Side-chain requirements of a minibinder against bacterial phosphopantetheine adenylyltransferase

A helical phenylalanine stands at the centre of this site on bacterial phosphopantetheine adenylyltransferase, an enzyme of coenzyme A biosynthesis, and side chains from the helix and strands of an 86-residue minibinder gather around its ring. All structures and binding outcomes described here are computational estimates, and none has been measured.

Target sequence: MGKEKKIAIYPGSFDPITFGHIDIIIRAAKIFDSIVIAVTDDNTEKESLFSVPQRLKIIKHSLSHISNIEFSSFNNLLVDYASKNNIYTVIRGLRALSDFEYEFRMAIMNRNLNNKIETLFLMADPKYAHVSSSLVKQVHYFGGDISQFVPQSVLDSLRQLDDEKDN

Starting binder sequence: GRTRSTVVVYALAPNGDRYVPALEPRVITATLTADNDDAVGVAIDKRLEEIKATLREEDRERVAATGEPAVPSIVIVVTFEDIPDN

The predicted pose of the binder on its target:
Amino acid sequence: MGKEKKIAIYPGSFDPITFGHIDIIIRAAKIFDSIVIAVTDDNTEKESLFSVPQRLKIIKHSLSHISNIEFSSFNNLLVDYASKNNIYTVIRGLRALSDFEYEFRMAIMNRNLNNKIETLFLMADPKYAHVSSSLVKQVHYFGGDISQFVPQSVLDSLRQLDDEKDN
Amino acid sequence: GRTRSTVVVYALAPNGDRYVPALEPRVITATLTADNDDAVGVAIDKRLEEIKATLREEDRERVAATGEPAVPSIVIVVTFEDIPDN
């Protein structure tokens, strides 16, 4: 009788994906048999940099070298989506422990919604502690160089968006 | 009712094709009630800063003694358990 497969879900907007996110994904991939990277498909795309399909394309390209990763999107409660797919471990990244208070409240809420849910936090490498999608978007908006924060696929996709705007 | 929160902090390192604790795990427990979620979160966060510092010091000692690479991953697992009313 084989051991049960260890599967976890890593949810987020990934708008855009950053090296901080990639660091967390690589760490998680060494712990679990399979990771589902799940892009949140909510109604805030008006303020988003990329559409959900664009985000999925960028993420797949950036992580094509890792074999135990799956990609999805969802537009409902995380705990409902996860449990429908028989996933009960939620991965969150912490850039610094100052984020823990918010994440702890979210873990309490998720458990109240489904008492099988566990939350696992991975600490990011300190060199990515300052990197967030929000910061990347802000630096890009003002014409700054974001190449040290995001994979090439993000840069290529931004160039494509910028070329379209010039028309 | 009441809920026990258990927070376990692991320092994981590769051992062959699997991951094992390289240092003794640390455990934080706290009792949650309807009114204290924020305060418990703050207290756990403060304790986690202390644990992180302690684990990094222990890992430095482990590396010096063994020559093995520094621990690449700290993992924090949060679980909850209902406390019976008695």
């Amino acid at each position: 009788m084989g051991k049960e497969k260890k599967i976890a879900i890593y949810p987020g907007s990934f708008d855009p994906i950053t090296f901080g996110h990639i660091d967390i994904i690589i760490r998680a991939a060494k712990i679990f048999d399979s990771i589902v990277i799940a892009v949140t498909d909510d109604n805030t795309e008006k303020e988003s940099l990329f559409s959900v399909p664009q985000r999925l394309k960028i993420i797949k390209h950036s992580l094509s070298h890792i074999s135990n990763i799956e990609f999805s999107s969802f537009n409902n409660l995380l705990v409902d989506y996860a449990s429908k797919n028989n996933i009960y471990t939620v991965i969150r990244g912490l850039r610094a422990l100052s984020d823990f208070e918010y994440e702890f409240r979210m873990a309490i809420m998720n458990r109240n919604l489904n008492n099988k849910i566990e939350t696992l936090f991975l600490m990011a490498d300190p060199k990515y502690a300052h990197v967030s999608s929000s910061l990347v978007k802000q630096v890009h908006y003002f014409g700054g160089d974001i190449s040290q924060f995001v994979p090439q696929s993000v840069l290529d996709s931004l160039r494509q968006l910028d070329d379209e705007k010039d028309n | 009712g009441r809920t026990r929160s258990t927070v376990v902090v692991y320092a994981l390192a590769p051992n062959g094709d699997r991951y094992v604790p390289a240092l003794e795990p640390r455990v934080i427990t706290a009792t949650l009630t309807a009114d204290n979620d924020d305060a418990v979160g703050v207290a756990i966060d403060k304790r986690l800063e202390e644990i992180k510092a302690t684990l990094r010091e222990e890992d430095r000692e482990r590396v010096a003694a063994t020559g093995e690479p520094a621990v690449p991953s700290i993992v924090i697992v949060v679980t909850f358990e209902d406390i019976p009313d008695n």

That phenylalanine is the target's Phe104, which shares a hydrophobic face with Leu97, Phe100, Ala107 and Ile108. The binder lays its helix against this face, pairs its fourth strand with the target's Thr119 to Met123, and reaches the target's Lys30 with its second strand. Each candidate mutates the binder and is compared with the parent sequence, meaning the best design up to that point.

F80Y is disfavored by the calculation. The binder's Phe80, on the fourth strand, rests against the target's Phe104, Ala107, Ile108 and Arg111. An added hydroxyl may suit these largely nonpolar surroundings poorly, but the candidate cannot be placed reliably on the target.

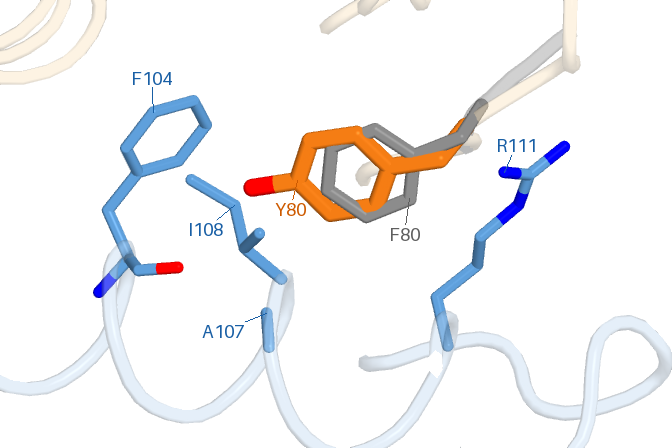
F80Y is overlaid on the parent's pose near target Phe104, Ala107, Ile108 and Arg111, with the old side chain gray, the new one orange and target residues blue. The close-ups each come from a single predicted structure, whose polar contacts are dashed; the text counts only contacts that most of the models share.

The pair F80S and E81R is also disfavored. Serine removes the aromatic ring, while arginine reverses the charge of a neighbor that only grazes the target's Arg111. Lost packing and charge repulsion are both plausible, and no dependable model of the complex separates them.

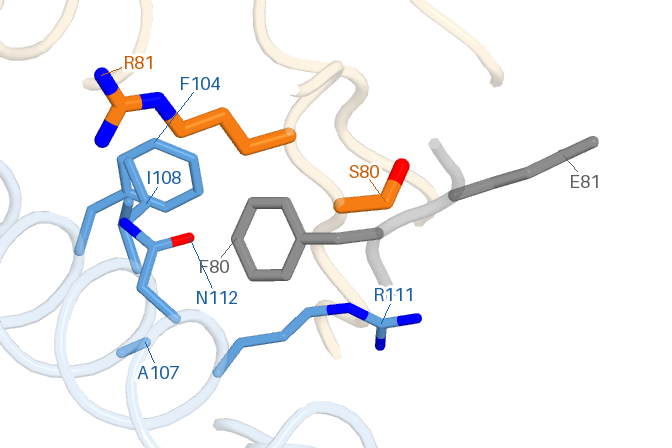
F80S and E81R are shown with target Phe104, Ala107, Ile108, Arg111 and Asn112.

The calculation disfavors D17G with G41A. The binder's Asp17 lies in a loop without lasting target contact, and its helical Gly41 brushes the target's Phe100, Glu101 and Phe104. A methyl group might crowd that spot, or glycine might loosen the loop, but the candidate's placement is uncertain.

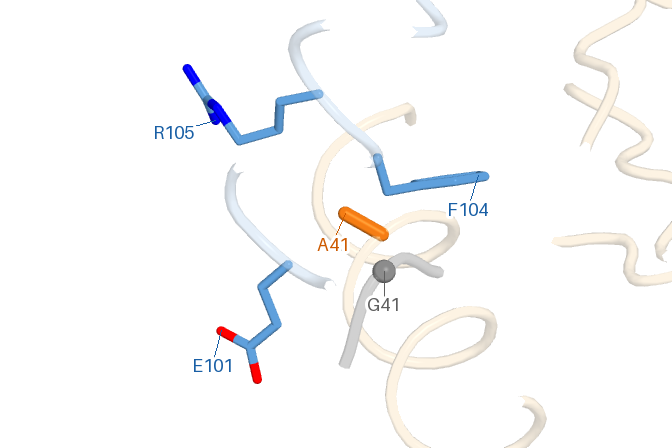
G41A is overlaid on the parent's pose beside target Glu101, Phe104 and Arg105.

V75A is strongly favored and becomes part of the parent sequence. On the fourth strand, valine leans on the target's Leu120 and Leu122, whereas alanine only skims Phe121 and Leu122. Elsewhere, the binder's Tyr19 gains contact with the target's Arg27. The smaller side chain may let the binder settle more comfortably along the target strand.

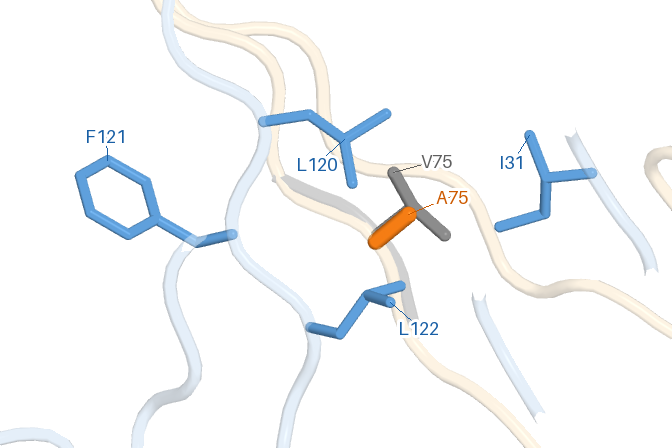
V75A is shown with target Ile31, Leu120, Phe121 and Leu122.

F80Q is strongly disfavored against this new parent. Glutamine still reaches the target's Ile108 and Arg111, with a backbone hydrogen bond to the latter, but loses Phe104 and Ala107. The binder's Asp37 also leaves target Ile108, and its Arg18 loses hydrogen bonds to the target backbone. A polar amide appears to be a poor substitute for the ring.

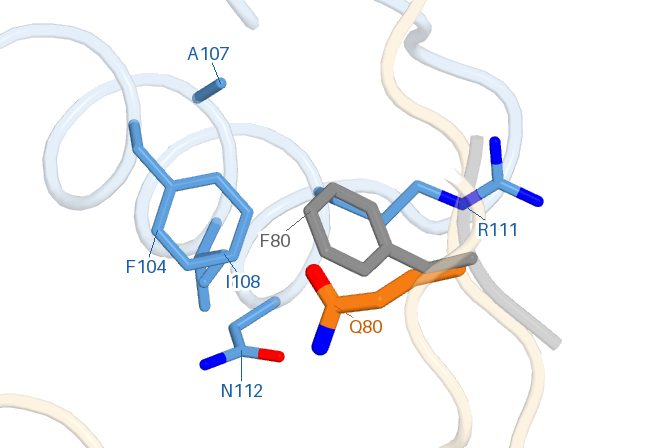
F80Q is shown among target Phe104, Ala107, Ile108, Arg111 and Asn112.

R18Q leaves the calculation essentially unmoved and is not retained. The binder's Arg18, on the second strand, forms a salt bridge with the target's Asp33 and hydrogen bonds to the backbone of Lys30 and Ile31. Glutamine keeps the packing against target Lys30 and hydrogen-bonds to Asp33, which seems sufficient.

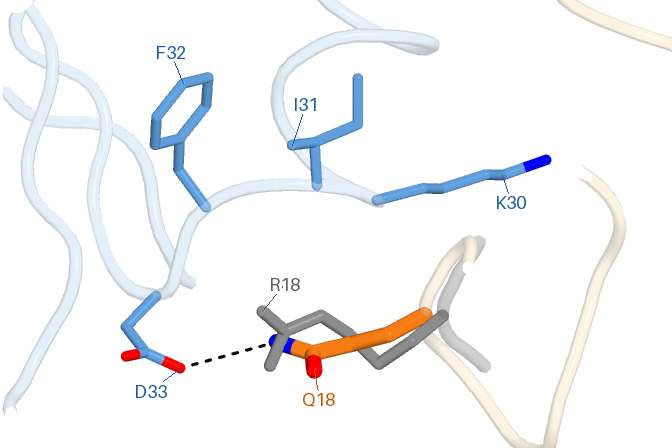
R18Q appears beside target Lys30, Ile31, Phe32 and Asp33.

Together, R18I and V77I are disfavored. Isoleucine at position 18 gives up arginine's polar contacts and scarcely reaches the target's Lys30, while Ile77, on the binder's fourth strand, meets target Leu120 as valine does. The lost contacts may be responsible, though added bulk at position 77 cannot be excluded.

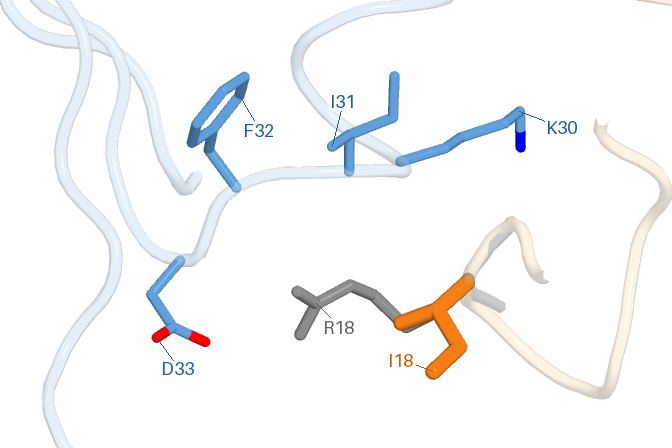
R18I is shown with target Lys30, Ile31, Phe32 and Asp33.

For I74Y, the calculation is strongly unfavorable. Either residue at this fourth-strand position lies against the target's Met123 and pairs with its backbone, so the local contacts do not explain the result. The binder's Tyr19 does lose target Ile31, suggesting that the larger ring shifts the fit.

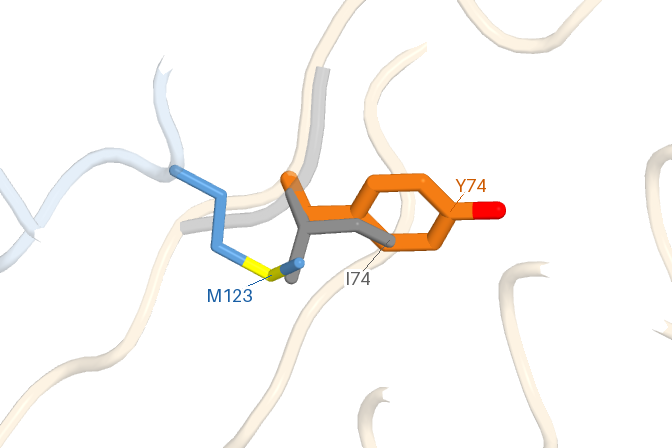
I74Y appears next to target Met123.

Y19Q is disfavored. The binder's Tyr19, on the second strand, spans the target's Arg27, Lys30 and Ile31. Glutamine preserves the packing and backbone hydrogen bond with Lys30 but loses the other contacts, probably because it lacks the broad surface of the ring.

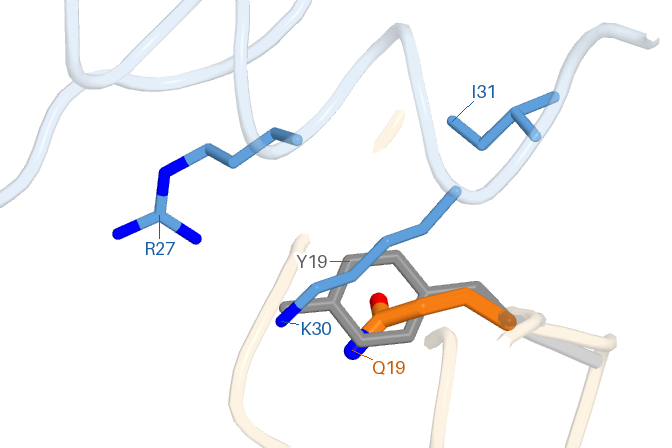
Y19Q is shown with target Arg27, Lys30 and Ile31.

The candidate carrying Y19D and F80W is strongly disfavored. A short carboxylate replaces the ring beside target Ile31, and a bulkier indole replaces the ring beside target Phe104. No trustworthy arrangement of the complex emerges, and the penalty cannot be assigned to either mutation.

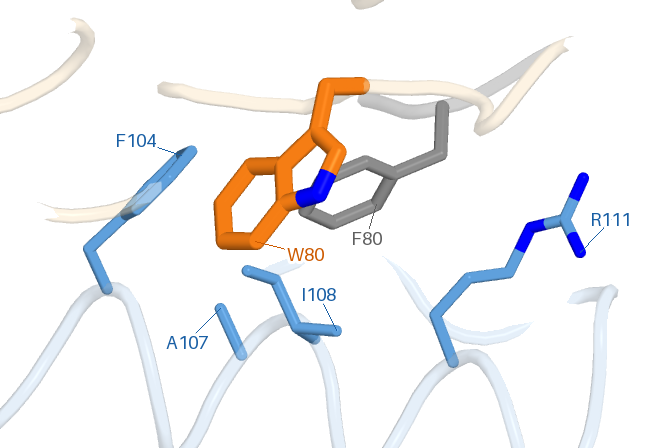
F80W is overlaid on the parent's pose among target Phe104, Ala107, Ile108 and Arg111.

R18F is neither favored nor disfavored, so the parent sequence stands. Phenylalanine cannot make arginine's salt bridge or side-chain hydrogen bonds, yet it still lies against the target's Lys30. Taken with R18Q, this suggests that those polar contacts are dispensable.

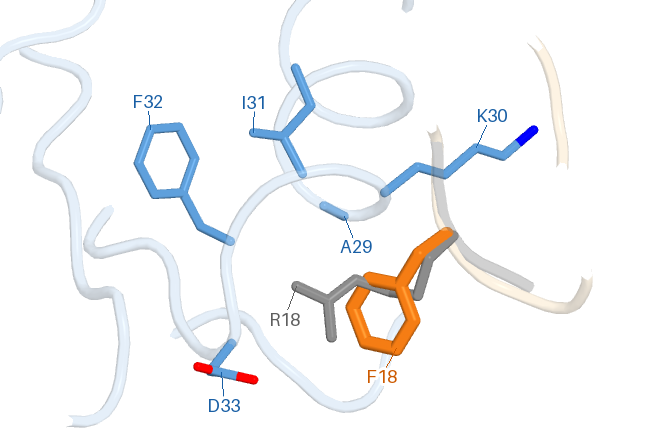
R18F appears with target Ala29, Lys30, Ile31, Phe32 and Asp33.

The calculation strongly disfavors Y19Q combined with T79Y. In the parent, Thr79 of the fourth strand touches the target's Glu118, but the candidate's contacts cannot be modelled with confidence. Because Y19Q alone costs less, the bulky tyrosine at position 79 probably adds to the penalty.

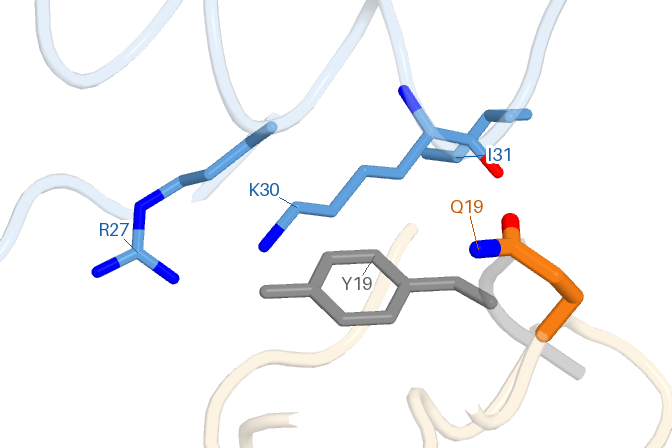
Y19Q is overlaid on the parent's pose near target Arg27, Lys30 and Ile31.

V40K is strongly disfavored as well. Valine in the binder's helix sits against the target's Phe104, whereas lysine finds no stable partner, and the binder's Arg18 loses its hydrogen bonds to the target backbone. The likely cause is the exchange of a compact hydrophobic group for a long, charged one beside the central ring.

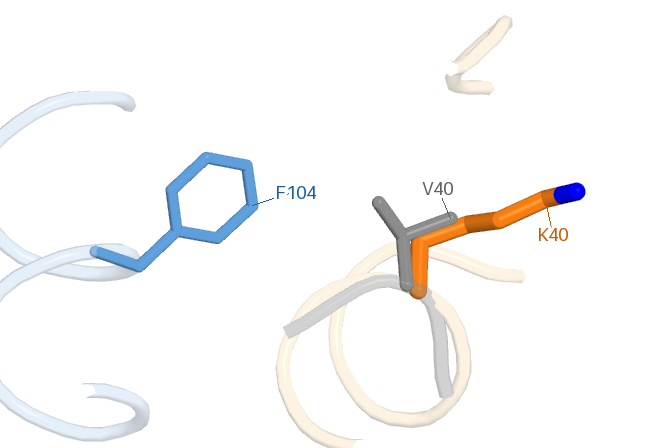
V40K is shown beside target Phe104.

R18E with F80M is heavily disfavored by the calculation. Glutamate would bring negative charge near the target's Asp33, and methionine would offer target Phe104 a flexible chain in place of a flat ring. Both explanations are tentative, since the binder's position is unresolved.

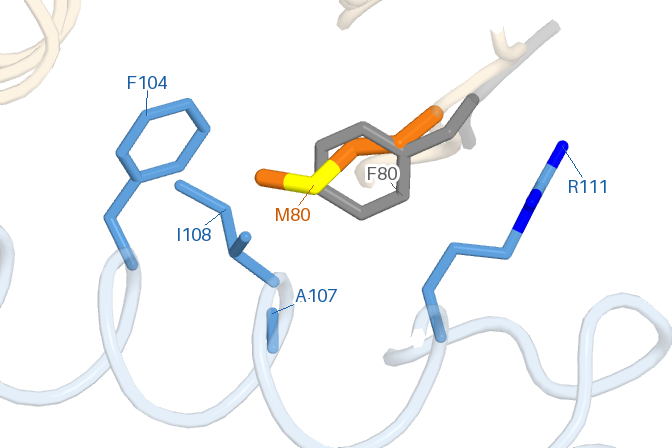
F80M is overlaid on the parent's pose with target Phe104, Ala107, Ile108 and Arg111.

I76V is disfavored. At this fourth-strand position, valine keeps isoleucine's backbone pairing and side-chain contact with the target's Phe121. The binder's Arg18 loses hydrogen bonds to the target backbone, but other candidates tolerate that loss. Thinner packing from the shorter side chain is a possible reason that the contacts do not establish.

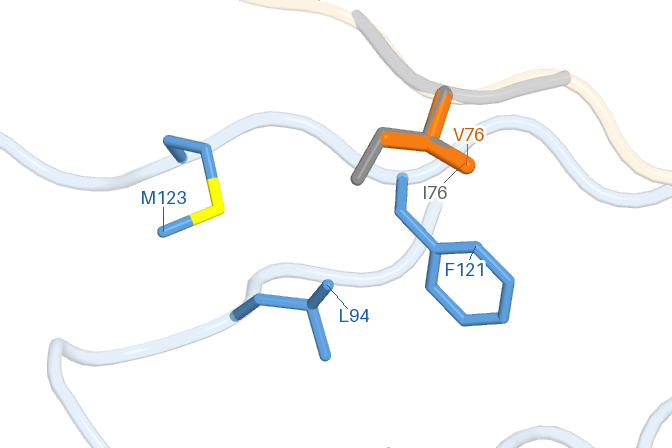
I76V appears with target Leu94, Phe121 and Met123.

The calculation favors D37Q with K52I, and both helix mutations enter the parent sequence. Gln37 touches the target's Ile108 as aspartate does. Ile52 settles against the target's Leu97, whereas lysine makes only glancing contact with Leu97 and Met123. The gain comes although the binder's Arg18 loses its hydrogen bonds to the target backbone. Better hydrophobic cover of Leu97 is a reasonable inference, but neither mutation is tested alone.

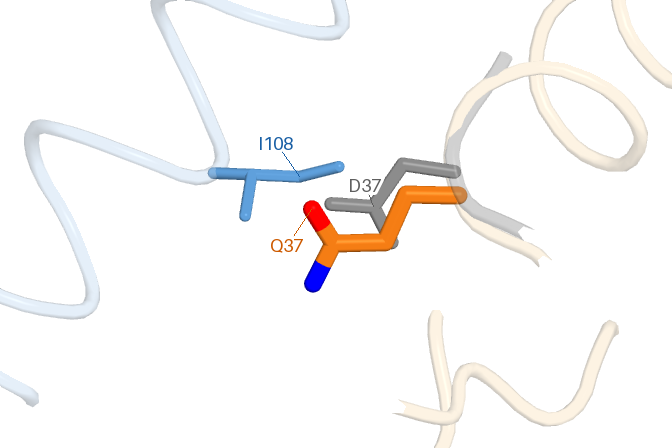
D37Q is shown next to target Ile108.

F80D is disfavored relative to the updated parent. Aspartate retains contact with the target's Arg111 and makes a backbone hydrogen bond to it, but abandons Phe104, Ala107 and Ile108. The binder's Arg18 regains its hydrogen bonds to the target backbone while losing its packing on target Lys30. A small, charged residue presumably leaves the hydrophobic patch uncovered.

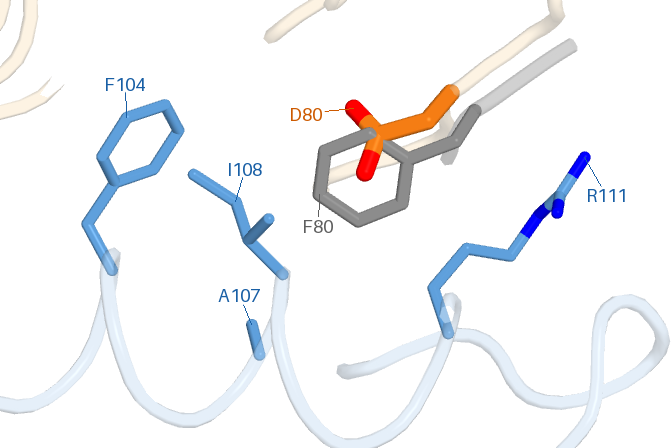
F80D is shown among target Phe104, Ala107, Ile108 and Arg111.

The best design of the series carries D37Q, K52I and V75A. It is strongly favored over the start by the calculation, and its interface is predicted with confidence.

Final binder sequence: GRTRSTVVVYALAPNGDRYVPALEPRVITATLTADNQDAVGVAIDKRLEEIIATLREEDRERVAATGEPAVPSIAIVVTFEDIPDN

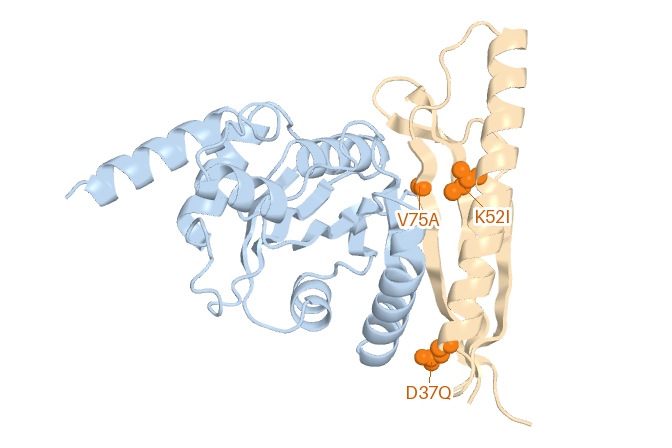
The whole final complex is shown with the target pale blue, the binder pale orange and the side chains that differ from the start as orange spheres.

The predictions favor a binder that covers the target's hydrophobic helical face and pairs with its adjoining strand. The binder's Leu32, Val40, Ile44, Val78 and Phe80 surround target Phe104, while its Leu48 and Ile52 extend the nonpolar surface to target Leu97, with Ile52 supported only in company with Gln37. Phenylalanine is preferred at position 80 over tyrosine, glutamine and aspartate. At the rim, the binder's Asp38 and Asp82 form modelled salt bridges with target Arg105 and Arg111, although no candidate tests them.

Along the binder's pairing strand, Ile74, Ile76 and Val78 supply the backbone hydrogen bonds, and the predictions favor isoleucine at 74 and 76 with a small alanine between them. On the second strand they favor tyrosine at 19, while position 18 accepts arginine, glutamine or phenylalanine. They argue against charged or polar residues facing target Phe104, a shorter side chain at 76, and a bulky ring at 74 or, probably, at 79.